# Side-chain swaps in a minibinder against a DUF2116 zinc-ribbon protein

A phenylalanine, set on a helix among leucine and valine side chains, marked the binding site on the target, a DUF2116 family Zn-ribbon domain-containing protein from Bacteroidota. The binder was a helical protein of 75 residues. All structures and effects described here were computed, not measured.

Target sequence: MTTTLNCKYCNEPLSGRADKIFCDPYCKSAFQYLKRKEKPKSLFEKVDKQLKLNRKILKQHNKIGVTTVREESLLDEGFNPKYFTNYWKNEKGDVYLFCYEYGFLRKFDKRKKLHRFVLVQWQAYMNSA

Starting binder sequence: GEDVFDFLRFLRSKKYADPRFRISVIADYVRKNDDLSDEELIAIMSFLVYLIEKYGLSLDEVRGVADIIDDRANQ

A model of the two together, with the target as the first chain:
Amino acid sequence: MTTTLNCKYCNEPLSGRADKIFCDPYCKSAFQYLKRKEKPKSLFEKVDKQLKLNRKILKQHNKIGVTTVREESLLDEGFNPKYFTNYWKNEKGDVYLFCYEYGFLRKFDKRKKLHRFVLVQWQAYMNSA
Amino acid sequence: GEDVFDFLRFLRSKKYADPRFRISVIADYVRKNDDLSDEELIAIMSFLVYLIEKYGLSLDEVRGVADIIDDRANQ
């Protein structure tokens, strides 16, 4: 069992209570900030970051007029299709997944033997309940 | 229907409900279903992230549910 003999942040000798961990509130706050910075990201942070990255990638392709793109190309940019905020099903039963206002549909191109993403943007008619 | 995606579709149809009520319903759902897969937990978390952005909520307003989901994802 280890006994705390020095401040966990500044490493100066501690005085006072036997259960003291930090010199003062500053050292405590600084240590806690440092530990949060080193902590593995929570699922919330991972999901938020990935959704925003997906949104950015889809937005850029829409901006330059791309309506389809090879799956490999999007994945190489860091796109992850498992992360989406909503979906919409068309009359044929195709399910478009959306990262906010930008949507995608994975399709297999039988001729080229590869997967593509069909890119769309959310439209007002998709708001029907 | 007990699929998580059916549950989230149901919550989306509650367009007039307070988003904080939807968060409390999600919390109850996660507590009652202790066998959710990683993919299902990601879907639920994605919905929470969406609610924050859509309604301008703070992280503190979803922290309770997010912590429950984080604990499940780390098991």

In the starting model, the binder's third helix lay across target L43, F44, V47 and L51. Its first helix met target residues 84 to 87, and its fourth approached target residues 42 to 44. Each variant was made from the running best and replaced it only if predicted to be better.

1. Swapping F to M at position 5 and I to R at position 42 was flagged as a large predicted loss of affinity. Binder F5 had rested against target F84, and I42 against target Y83. The variant could not be placed reliably on the target. Putting a charge at a nonpolar contact may have been costly, but the swaps were not separated.

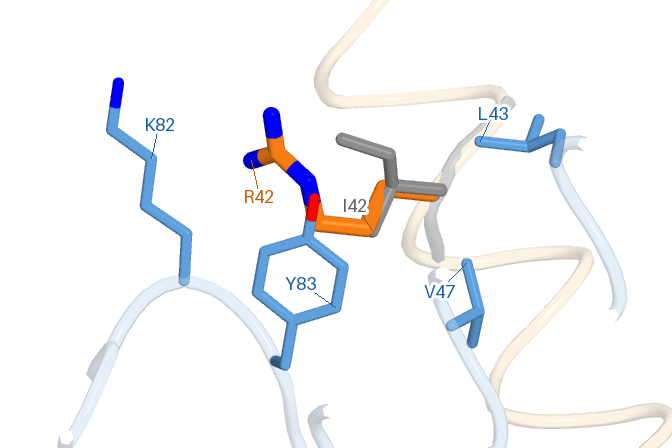
I to R at position 42, overlaid on the earlier design's pose near target L43, V47, K82 and Y83, with the old side chain gray, the new one orange and target residues blue. Dashes in these pictures mark polar contacts in a single prediction; only those that persist from model to model count as bonds in the text.

2. For R to W at position 9, the binding prediction was essentially no change. A hydrogen bond to target Y87 gave way to packing against the same residue, apparently an even exchange. The starting design remained the running best.

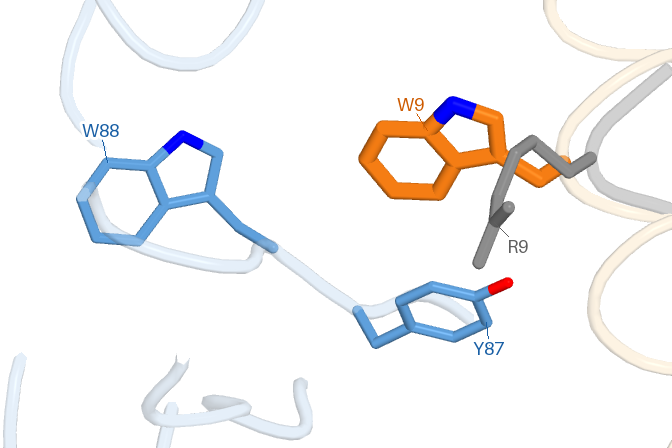
R to W at position 9, beside target Y87 and W88.

3. The variant with A to I at position 66 had higher predicted affinity than the running best. Alanine, on the fourth helix, had only grazed target F44, whereas isoleucine packed against it, probably burying more of the ring. Binder D70 also gained hydrogen bonds to target S42 and the F44 backbone, and binder A73 settled against target L43. This variant became the running best.

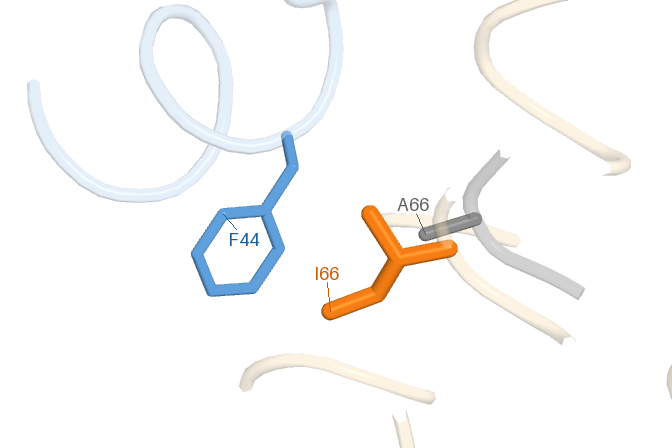
A to I at position 66, beside target F44.

4. Together, F to Y at position 5 and L to P at position 59 left predicted affinity about unchanged. The tyrosine only brushed target F84, and the proline lost leucine's contact with target F44. Neither contact seemed essential, even though proline often disturbs a helix. Neither swap was kept.

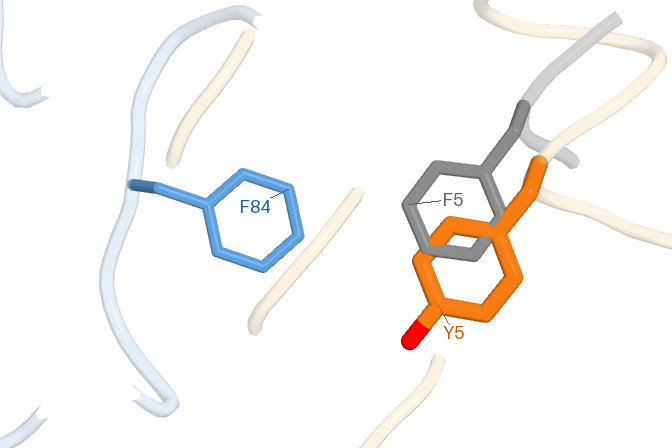
F to Y at position 5, beside target F84.

5. The binder bearing R to Q at position 9 and Y to R at position 50 was predicted to engage the target less tightly than the running best. R9 now barely reached target Y87, while glutamine packed and hydrogen-bonded there. Binder Y50 had touched target T85 and Y100, but arginine retained only T85. Binder E53 also lost its salt bridge to target R55 and its hydrogen bond to Y100. Position 50 was the likelier cause, perhaps because the new positive charge disturbed that pairing.

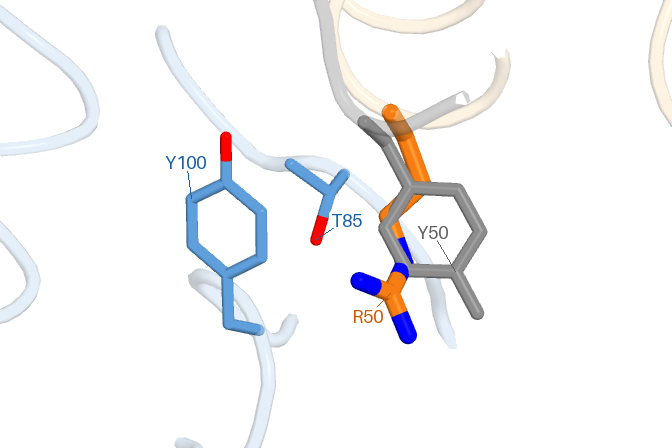
Y to R at position 50, beside target T85 and Y100.

6. The swap of M to W at position 45 was flagged as a severe loss in predicted affinity. Methionine, on the third helix, had fitted against target L43, F44 and V47. With tryptophan, no dependable binding pose emerged. This single swap suggested that the patch suited a slender, flexible chain much better than a rigid double ring.

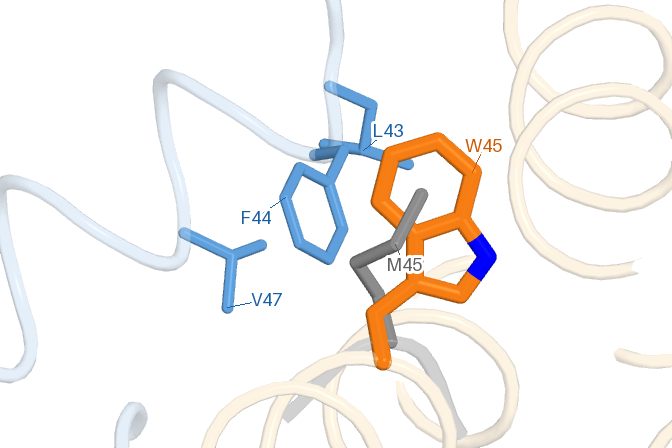
M to W at position 45, among target L43, F44 and V47.

7. The computed verdict on L to E at position 59 was no real change in binding, and leucine stayed. Glutamate made only glancing contact with target F44, where leucine had packed. As with proline, the tolerance implied that this contact contributed little.

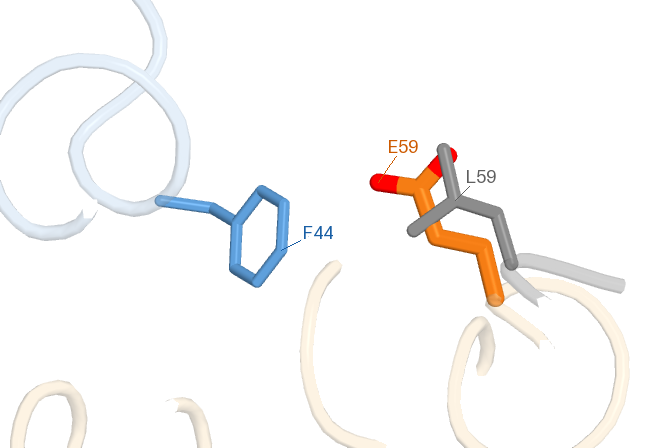
L to E at position 59, beside target F44.

8. With M to V at position 45 and S to W at position 46, predicted affinity fell far below that of the running best. Binder S46 had lightly touched target V47, L51, F84 and T85. The variant had no trustworthy pose. Valine may have been too short to replace methionine against target L43, F44 and V47, or tryptophan too large for the serine's space.

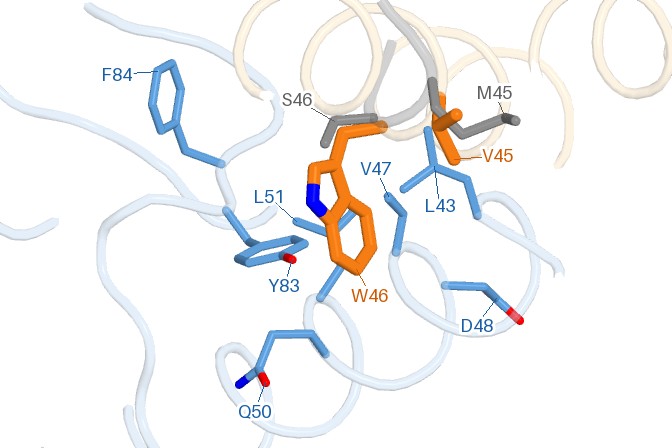
S to W at position 46 and M to V at position 45, overlaid on the earlier pose near target L43, V47, D48, L51, Y83 and F84.

9. On its own, F to Y at position 5 was predicted to leave affinity much as it was. Both rings packed against target F84, and the added hydroxyl brought no evident benefit. Phenylalanine was retained.

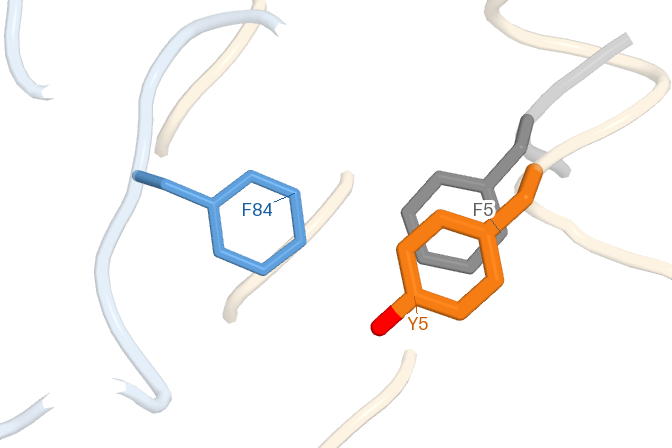
F to Y at position 5, beside target F84.

10. The binder with R to G at position 12 and S to N at position 46 was modelled as binding less tightly. R12 had hydrogen-bonded to target N86 and the T85 backbone, and glycine made no lasting contact. Asparagine bonded to the backbone of target K82 and F84 and packed on Y83 and F84. Elsewhere, binder D60 gained a salt bridge to target R36, while binder F5, V49 and Y50 each lost a contact. The new bonds apparently did not repay the losses.

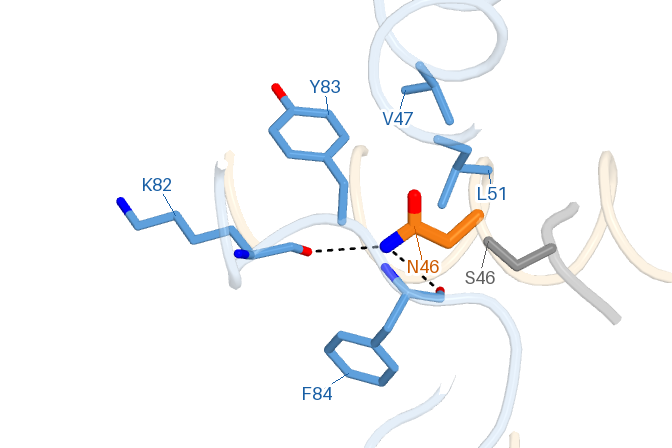
S to N at position 46, near target V47, L51, K82, Y83 and F84.

11. Swapping L to V at position 41 and A to K at position 73 signalled a large drop in predicted affinity. Both original residues had met target L43, L41 faintly and A73 more closely. No convincing complex was obtained. Lysine's charge may have suited that leucine poorly, although valine, which is less at home in helices, could also have contributed.

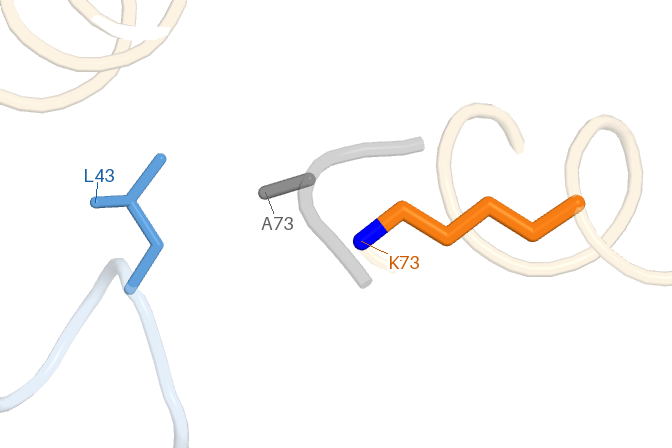
A to K at position 73, overlaid on the earlier pose beside target L43.

12. For M to Y at position 45 with V to I at position 49, the binding prediction was a loss. Tyrosine kept methionine's three partners, and isoleucine added target V47 to valine's contacts with F44, D48 and L51. However, binder F5, Y50 and I52 lost their packing on target F84, Y100 and F44, respectively, while a few contacts formed elsewhere. The added bulk may have shifted the helix, but the contacts alone did not explain the result.

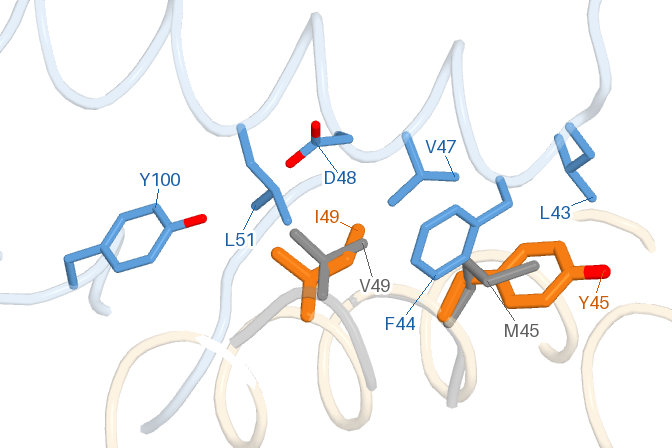
V to I at position 49 and M to Y at position 45, near target L43, F44, V47, D48, L51 and Y100.

13. The variant with M to V at position 45 and D to M at position 70 had much lower predicted affinity, and its position on the target was uncertain. Binder D70 had hydrogen-bonded to target S42 and to the backbone of L43 and F44, at the start of their helix. Aspartate is well suited to capping a helix in this way, and methionine is not. The shorter residue at position 45 could equally have been responsible.

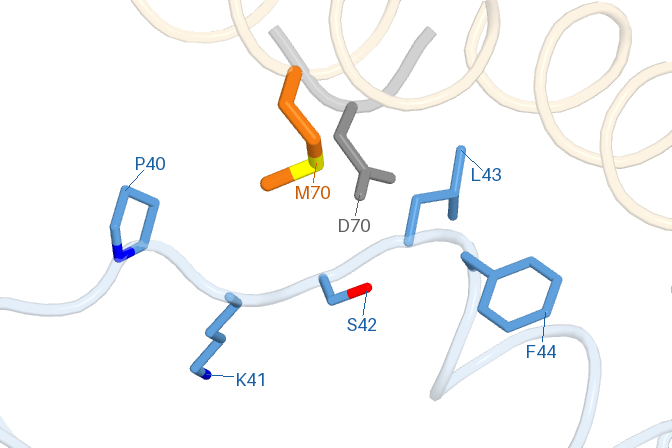
D to M at position 70, overlaid on the earlier pose near target P40, K41, S42, L43 and F44.

14. Combining R to Y at position 12 with S to D at position 46 sharply compromised predicted affinity, leaving no reliable pose. The swaps removed the arginine that bonded to target T85 and N86 and introduced a charge near target V47, L51 and F84. Positions 12 and 46 were again changed together, so their effects stayed entangled.

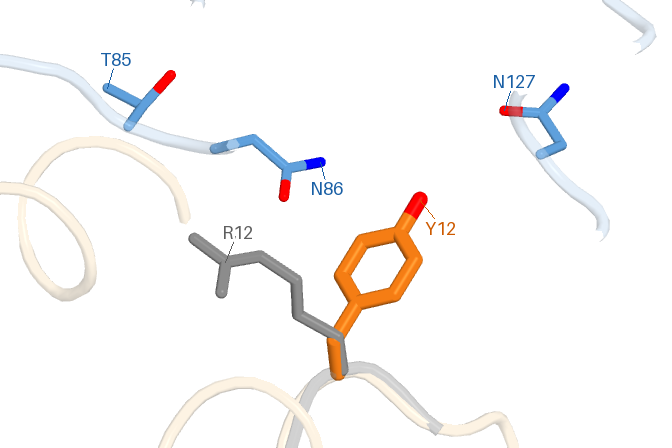
R to Y at position 12, overlaid on the earlier pose near target T85, N86 and N127.

15. The binder bearing R to E at position 9 was expected to bind about as tightly as the running best. Glutamate hydrogen-bonded to target Y87, which arginine had scarcely touched. That even a charge reversal was tolerated suggested a peripheral position. The swap was not kept.

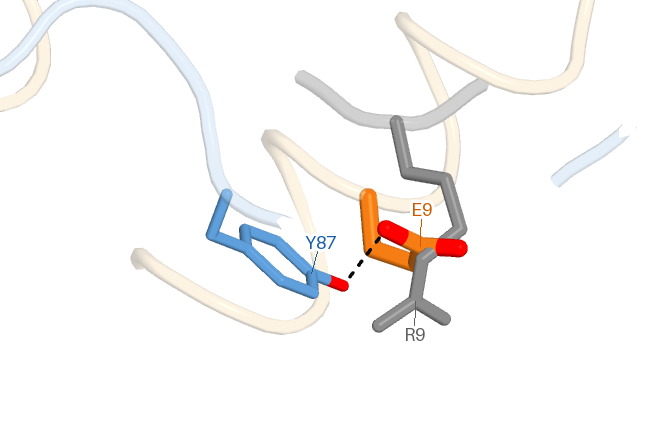
R to E at position 9, beside target Y87.

16. Swapping V to L at position 49 and A to Y at position 73 was flagged as a predicted gain in affinity. Leucine kept target F44, D48 and L51 and added V47, while tyrosine kept target L43 and added K41. Binder R12, I42 and Y50 gained contacts with target Y87, V47 and N86, respectively. The three contacts lost in variant 12 vanished here too, so they were probably dispensable. Broader packing plausibly helped, though neither swap could be credited alone. Both were carried forward.

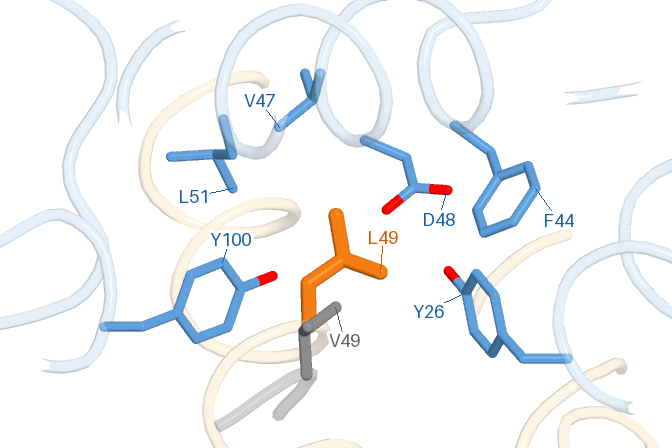
V to L at position 49, near target Y26, F44, V47, D48, L51 and Y100.

Variant 16 was the overall best. It carried L49, I66 and Y73, had a confidently modelled interface, and was predicted to bind far better than the starting design.

Final binder sequence: GEDVFDFLRFLRSKKYADPRFRISVIADYVRKNDDLSDEELIAIMSFLLYLIEKYGLSLDEVRGVIDIIDDRYNQ

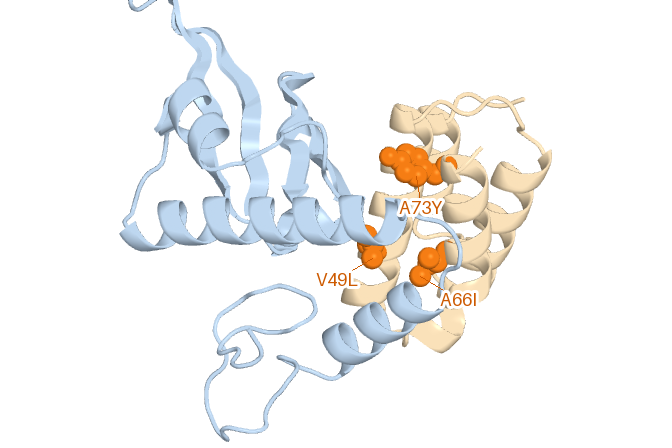
The final complex, with the target pale blue, the binder pale orange and the side chains that differ from the start as orange spheres.

The predictions favored close nonpolar packing over target L43, F44, V47 and L51. On the binder, this meant flexible methionine at position 45 and isoleucine at 66, the only gain traced to a single swap. Leucine at 49 and tyrosine at 73 were favored as a pair.

Around this core, the favored design kept binder R12 bonded to target T85 and N86, aromatic Y50 against the same residues, E53 paired with target R55, and D70 bonded to the backbone of target L43 and F44. None of these was tested alone. Binder positions 5, 9 and 59 tolerated change.

The predictions argued most directly against tryptophan at position 45, and every other replacement there also belonged to a poorer variant. On the weaker evidence of paired swaps, they disfavored new charges at positions 42, 46, 50 and 73, replacing serine 46 with larger residues, and removing R12 or D70.